# Fitting a nanobody loop to a fibronectin type-III domain-containing protein

The surface this nanobody covered on its target, a fibronectin type-III domain-containing protein, had three parts: a strand with backbone available for pairing, a hydrophobic patch beside it, and a proline-containing N-terminal segment.

Target sequence: MPAPDLEIVAGTTFGFEVTWEDGSGTQTPIDISGCAVRFQVRTGTDKLLVDCSTENGCIEVTDPATGIIAVQVKPEQTRGHYPSQWEGADYELRVYFPSGDVYSILRGRAKLLRGAIHD

Starting nanobody: QVQLVESGGGLVQPGGSLRLSCAASGILSRVIGMGWYRQAPGKQRELVARSTDDGRTDYADSVKGRFTISRDNDKSTVYLQMNSLKPEDTAVYYCNIREYYSEGNIVFNSWGQGTQVTVSS

Predicted starting complex, target first:
């Protein structure tokens, strides 16, 4: 089942929260203690539109043992953007383990909407 | 994205009853669970009641026998019937919907804005 499209209104706070689980019958959350997390949005021509990480404060791993990841794209990351800049844009969420293992756990289409308010 | 609207909170005397509702908008075909959490001032958010798509319900020990979770037939609304309310039930109550995506084994957590429940003598 494909991941959902994300629709972001330019210049606003946009957030989502996910839990990463193993594929077992118990659906146990994956322990991500010590992991870094990154969320990016890029155009079809590989231009970076949004860059969020645990290092820049846009991603919080509140309870690492339970695999909870909160992503908050800050207004300044999308302020002044137009929908045409986001043609073919995709997002990806990755988890980086201290071991060096890297997992792409979520991918999908990203779309930008423009409100009437200009900041 | 699923949008959630809670209602039914308010002020009630100890021993009274309230019924909370959470209406979900959007496409809900991937929902694996709906539930209620609460957060009192100075405390962490805690699970109150959860209903899963396999028909199982879970309750916090502090509310068993007093609170009942239910859903309507199309799964667009979840309810929490709260009976025999106590002052310690005072909190902001949040609706939660969990959506499962098999690619990556990801659960999206959607939260409402909360509805205040106050139990005072």
């Amino acid at each position: 089942m494909p991941a959902p499209d994300l629709e972001i209104v330019a210049g606003t706070t946009f957030g989502f929260e996910v839990t990463w689980e193993d594929g077992s019958g118990t659906q146990t959350p994956i322990d991500i203690s010590g992991c870094a997390v990154r969320f990016q949005v890029r155009t079809g021509t590989d231009k970076l539109l949004v860059d969020c990480s645990t290092e820049n404060g846009c991603i919080e791993v509140t309870d690492p043992a339970t695999g909870i990841i909160a992503v908050q794209v800050k207004p300044e990351q999308t302020r002044g953007h137009y929908p045409s800049q986001w043609e073919g844009a995709d997002y990806e969420l990755r988890v980086y383990f201290p071991s060096g293992d890297v997992y792409s756990i979520l991918r999908g289409r990203a779309k930008l909407l423009r409100g009437a308010i200009h900041d | 994205q699923v949008q959630l609207v809670e209602s039914g909170g308010g002020l009630v005397q100890p021993g009274g009853s309230l019924r909370l509702s959470c209406a979900a908008s959007g496409i809900l075909s991937r929902v694996i669970g709906m539930g209620w959490y609460r957060q009192a001032p100075g405390k962490q958010r805690e699970l109150v009641a959860r209903s899963t798509d396999d028909g199982r319900t879970d309750y916090a020990d502090s509310v068993k026998g007093r609170f009942t979770i239910s859903r309507d037939n199309d799964k667009s609304t979840v309810y929490l019937q709260m009976n025999s309310l106590k002052p310690e039930d005072t909190a902001v109550y949040y609706c939660n919907i969990r959506e499962y995506y098999s690619e990556g084994n990801i659960v999206f957590n959607s939260w409402g804005q909360g509805t205040q429940v106050t139990v005072s003598s």

All structures and binding outcomes here were computed, and none was measured.

In the starting design, the binder's CDR3 loop formed backbone hydrogen bonds with target Glu17, Thr19 and Glu21, while binder Ile106 and Phe108 rested on the hydrophobic patch. Each candidate was built from and compared with the reference, meaning the best design so far. Mutated residues always belong to the binder.

## Arg30Val, Arg98Lys, Ile106Asn and Phe108Gly

Together, Arg30Val, Arg98Lys, Ile106Asn and Phe108Gly were predicted to diminish binding sharply, and no reliable pose emerged. Binder Ile106 and Phe108 had both covered target Val18 and Leu106. Losing those hydrophobic side chains is a plausible cause, though neither mutation was isolated.

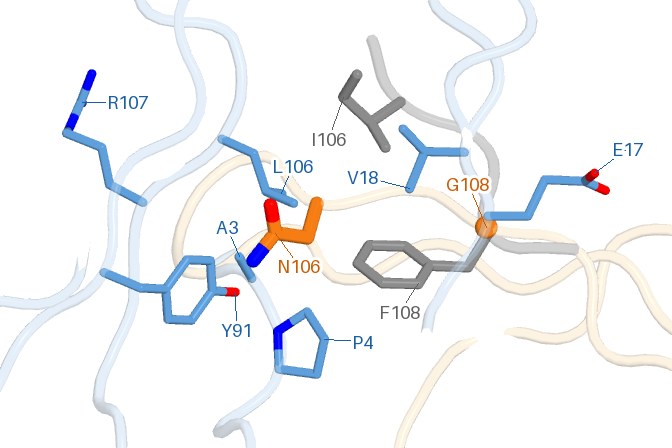
Phe108Gly and Ile106Asn laid onto the earlier pose near target Val18 and Leu106, with old side chains gray, new ones orange and target residues blue. Throughout, dashed lines are the polar contacts of just the one model drawn; the discussion ignores those that don't recur across predictions.

## Tyr101Glu, Gly104Val, Phe108Gln and Asn109Arg

Predicted binding fell steeply with Tyr101Glu, Gly104Val, Phe108Gln and Asn109Arg. The candidate could not be placed confidently. Two binder rings that had met target Pro4 became polar side chains, which may have undermined the packing.

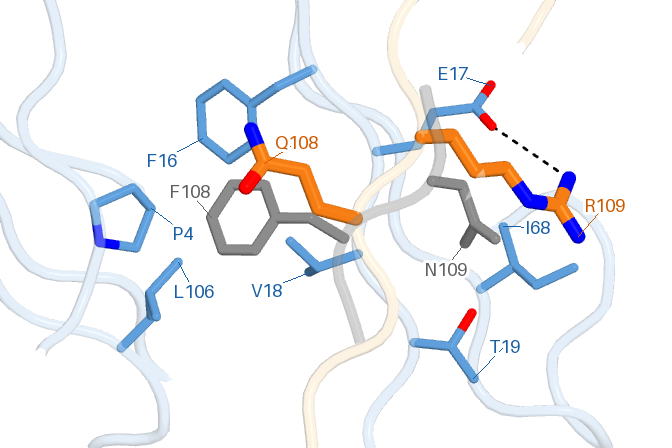
Phe108Gln and Asn109Arg beside target Pro4, Phe16, Glu17 and Val18.

## Gly104Arg and Phe108Tyr

The pairing of Gly104Arg and Phe108Tyr was predicted to diminish binding, and its pose was uncertain. Arginine might have crowded the backbone bond to target Trp20, or tyrosine's hydroxyl might have suited the hydrophobic patch poorly.

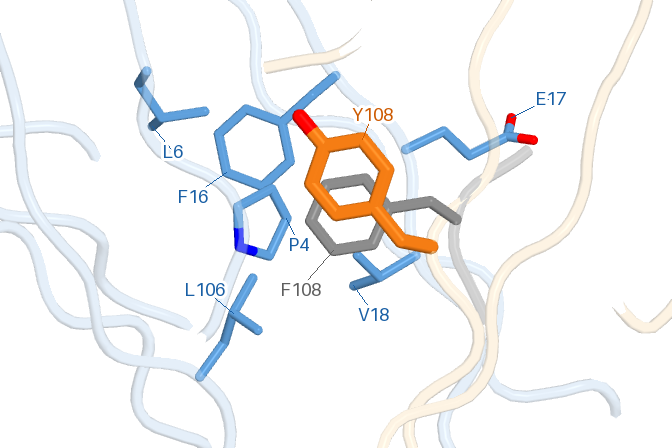
Phe108Tyr among target Pro4, Leu6, Phe16 and Val18.

## Arg30Leu

Arg30Leu left predicted binding essentially unchanged, so the starting design remained the reference. The arginine had touched target Met1 and hydrogen-bonded to the Pro2 backbone. Leucine made no lasting contact, suggesting that those interactions were dispensable.

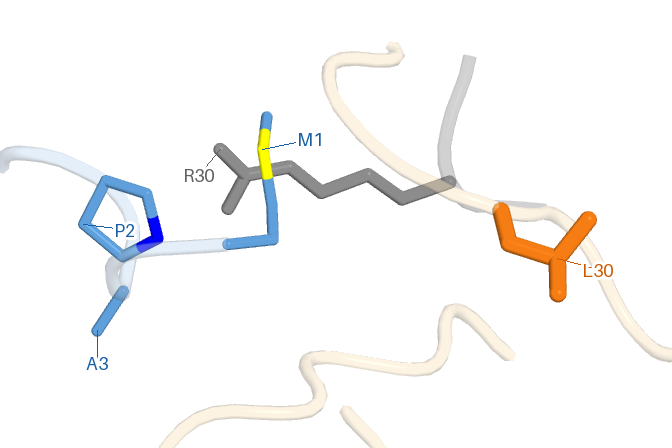
Arg30Leu near target Met1, Pro2 and Ala3.

## Phe108Trp

Phe108Trp was predicted to boost binding, and this candidate became the reference. Tryptophan kept the contacts with target Pro4, Phe16, Val18 and Leu106 and also reached Leu6, so its larger ring probably filled the patch better. Binder Glu103 also gained a backbone bond with target Met1 and contact with Pro2.

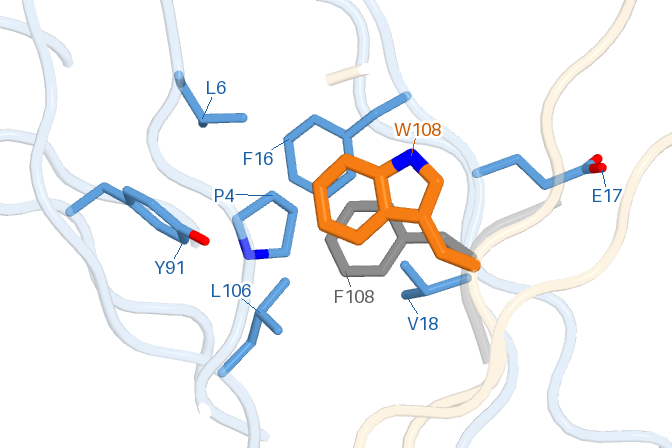
Phe108Trp among target Pro4, Leu6, Phe16, Val18 and Leu106.

## Val107Met

On its own, Val107Met was predicted to diminish binding. Both residues paired with the backbone of target Thr19 and lay against Glu21, and binder Asn105 gained packing against that glutamate. These contacts do not explain the loss.

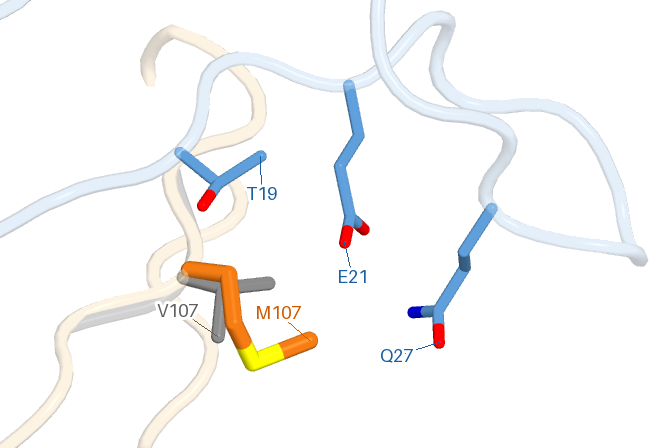
Val107Met beside target Thr19, Glu21 and Gln27.

## Met34Trp and Trp108Phe

Combining Met34Trp with Trp108Phe diminished predicted binding. Binder position 34 had no stable target contact either way. Phenylalanine gave up target Leu6, consistent with reversing the earlier gain, and binder Asn105 lost contact with target Asp22.

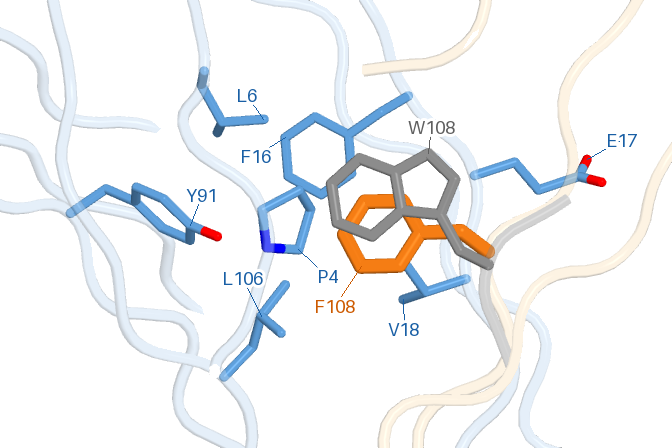
Trp108Phe among target Pro4, Leu6, Phe16 and Val18.

## Ser29Arg and Tyr101Trp

Ser29Arg with Tyr101Trp was predicted to diminish binding. The arginine settled against target Met1, but the tryptophan covered only Ala3 and Pro4, where tyrosine had spanned Met1 through Pro4. Binder Ser102 and Glu103 also lost contacts with that segment, so the bigger ring may have displaced it.

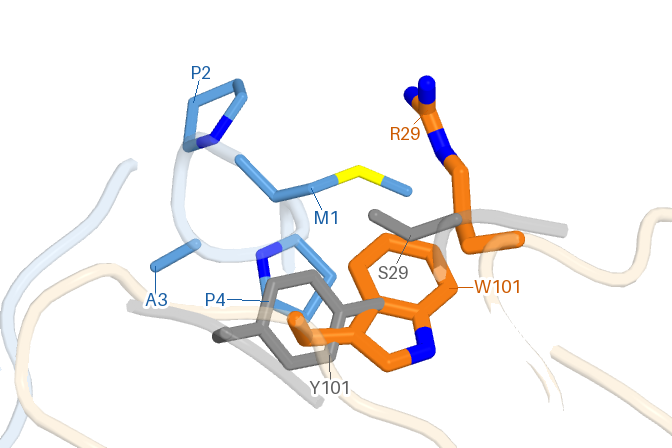
Tyr101Trp and Ser29Arg along target Met1 through Pro4.

## Tyr101Asp

Modelled binding dropped with Tyr101Asp. Aspartate only grazed target Ala3 and Leu106, and the loop lost backbone bonds to target Met1 and Trp20. A short, charged side chain probably could not replace a flat ring lying against prolines.

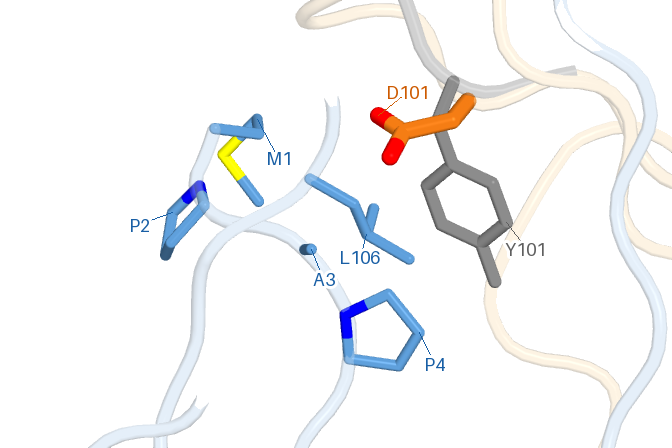
Tyr101Asp near target Met1 through Pro4 and Leu106.

## Leu28Thr, Ser29Gly, Val107Met and Asn109His

Leu28Thr, Ser29Gly, Val107Met and Asn109His were jointly predicted to boost binding, and all four entered the reference. Histidine kept the contacts with target Glu17, adding packing on Val18 and a hydrogen bond to Thr19. Methionine now reached target Gln27, while the two CDR1 residues only brushed the target's N-terminal segment. Since Val107Met alone had been unfavorable, histidine is a plausible contributor, but its effect was not isolated.

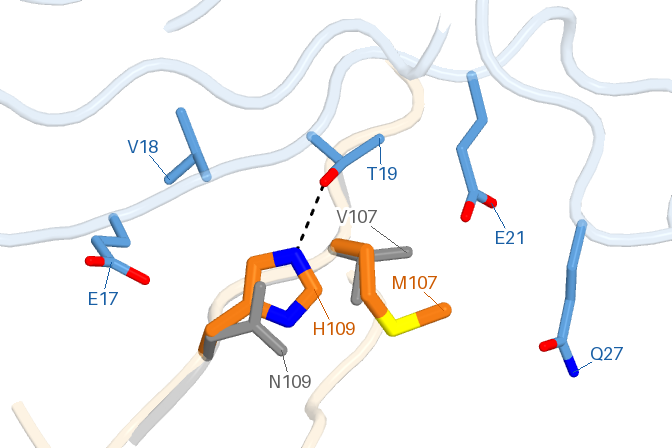
Val107Met and Asn109His along target Glu17, Val18, Thr19, Glu21 and Gln27.

## Ser102Met, Ile106Leu, Met107Ser and Trp108Val

The candidate carrying Ser102Met, Ile106Leu, Met107Ser and Trp108Val was predicted to diminish binding greatly and had no dependable pose. Valine was probably too small to replace tryptophan on the patch, and methionine lacked the hydroxyl that had bonded to the backbone of target Met1.

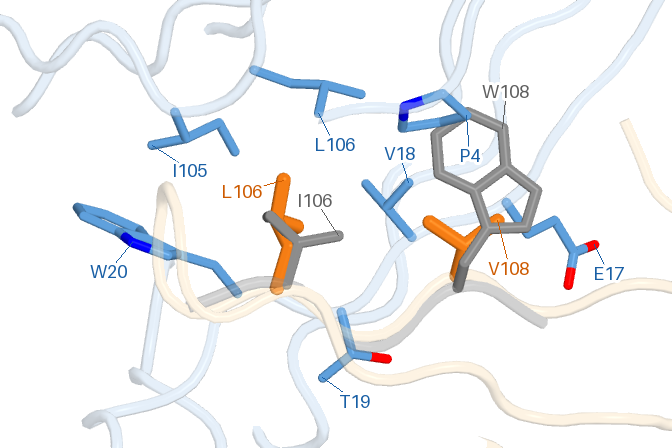
Ile106Leu and Trp108Val near target Pro4, Val18, Trp20 and Leu106.

## Arg98Glu and Gly104Thr

Arg98Glu plus Gly104Thr boosted predicted binding, and both were carried forward. Threonine retained the backbone bond to target Trp20, and it also packed against target Ile105 and hydrogen-bonded to its backbone. Binder Ser102 gained a backbone bond with target Met1, and binder Glu103 recovered its original salt bridge to target Arg107. Binder position 98 went from skimming target Gln27 to no stable contact, which points toward threonine without proving it responsible.

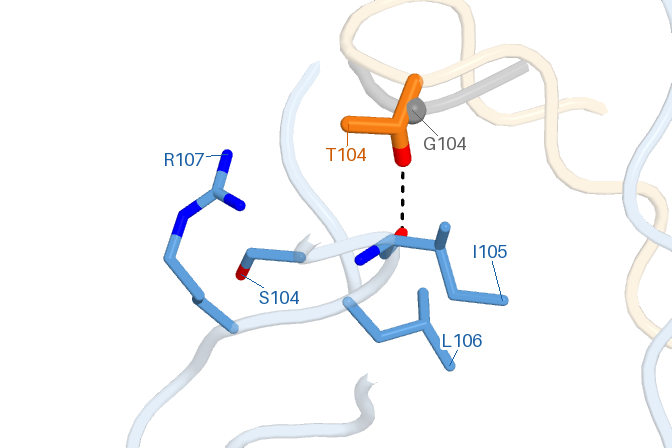
Gly104Thr beside target Ser104, Ile105, Leu106 and Arg107.

## Thr28Ile, Tyr100Phe, Trp108Phe and His109Asn

With Thr28Ile, Tyr100Phe, Trp108Phe and His109Asn, predicted binding diminished markedly, and the pose was unresolved. Binder positions 28 and 100 had made only glancing contacts, so the likelier culprits were the two reversions, which removed rings touching target Leu6 and Val18.

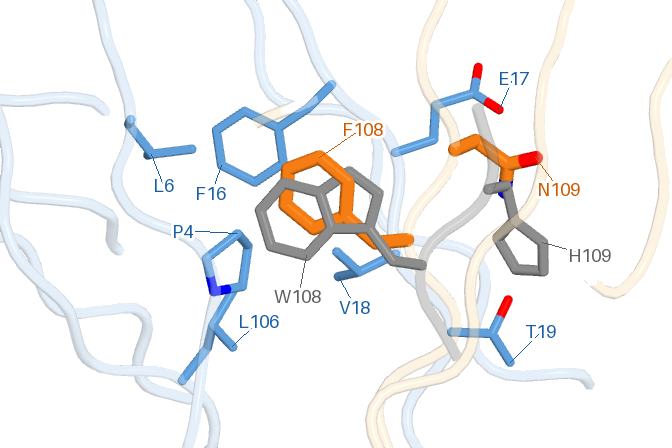
Trp108Phe and His109Asn near target Leu6, Glu17, Val18 and Thr19.

## Gly29Ser, Ile32Lys, Ser102Thr and Ile106Lys

Gly29Ser, Ile32Lys, Ser102Thr and Ile106Lys were predicted to diminish binding severely, leaving no trustworthy pose. Binder Ile106 had nestled among target Val18, Trp20, Ile105 and Leu106. Burying a charge there would probably be costly, although the other mutations may have contributed.

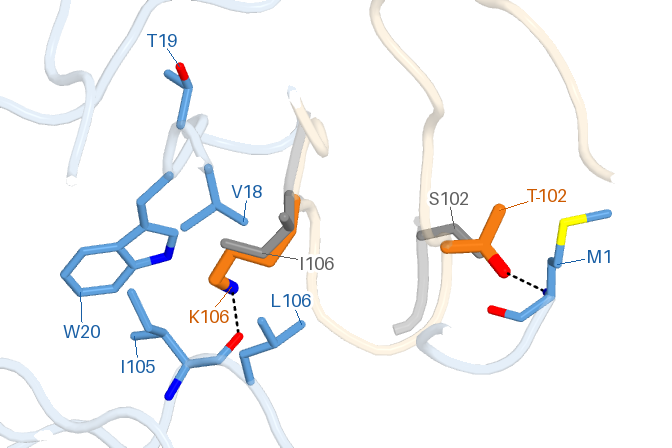
Ile106Lys and Ser102Thr near target Met1, Val18, Trp20 and Ile105.

## Gly29Ala and Arg30Lys

For Gly29Ala with Arg30Lys, the prediction was greatly diminished binding. Both positions lost faint contact with target Met1. Binder Ser102 and Glu103 also lost their backbone bonds to it, and Glu103 left target Pro2. These modest CDR1 substitutions may have indirectly loosened CDR3's hold on the N-terminal segment.

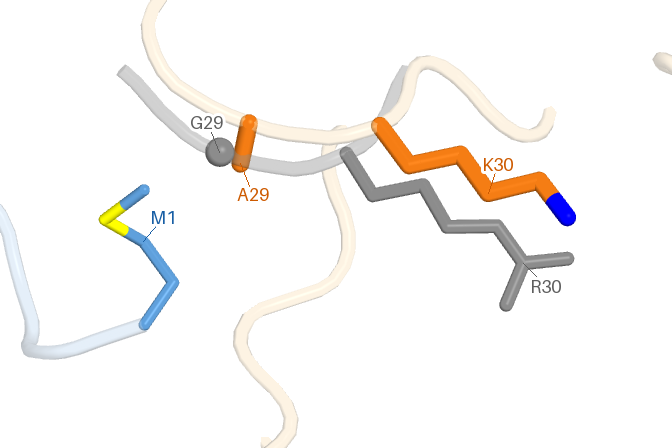
Gly29Ala and Arg30Lys near target Met1.

## His109Glu

His109Glu was predicted to diminish binding. The backbone bond with target Glu17 survived, but the packing along Glu17, Val18 and Thr19 disappeared, as did the hydrogen bond to Thr19. The new carboxylate sat close to that of Glu17, probably adding repulsion.

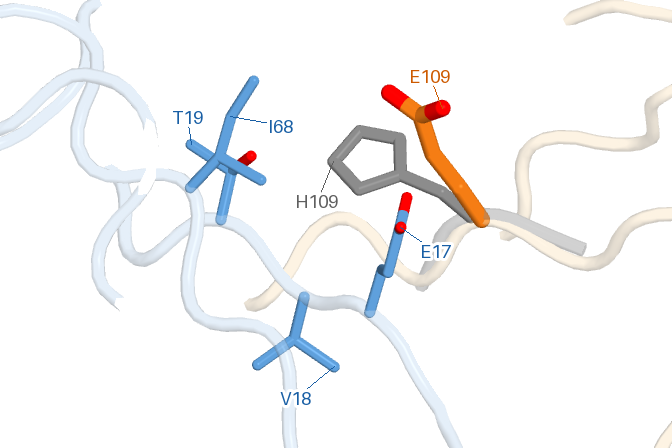
His109Glu beside target Glu17, Val18 and Thr19.

## The resulting design

The best design overall was the reference established by Arg98Glu and Gly104Thr, which also carried Leu28Thr, Ser29Gly, Val107Met, Phe108Trp and Asn109His. It was predicted to bind far better than the start, with a confidently modelled interface.

Final sequence: QVQLVESGGGLVQPGGSLRLSCAASGITGRVIGMGWYRQAPGKQRELVARSTDDGRTDYADSVKGRFTISRDNDKSTVYLQMNSLKPEDTAVYYCNIEEYYSETNIMWHSWGQGTQVTVSS

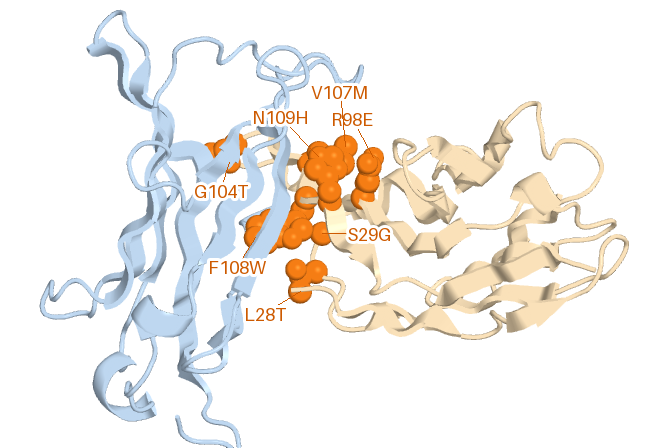
The whole final complex, with the target pale blue, the binder pale orange and side chains that differ from the start as orange spheres.

## What this target wants from a binder

The predictions favored a CDR3 that paired with the target strand from Glu17 to Glu21 and covered the neighboring hydrophobic patch with binder Ile106 and Trp108. Tryptophan had the clearest support, having helped as a single mutation, whereas Ile106 was only ever replaced alongside other residues.

At the target's N-terminus, they favored binder Tyr101 for packing, with Ser102 and Glu103 supplying hydrogen bonds. The binder's small, polar Thr104 and ring-bearing His109 added contacts, but like Met107 they were favored only in combinations.

The predictions argued against small or polar replacements at binder positions 106 and 108, aspartate at 101, and a negative charge at 109 next to target Glu17. They also suggested caution in CDR1, where even a conservative pair of mutations at positions 29 and 30 carried a large predicted cost.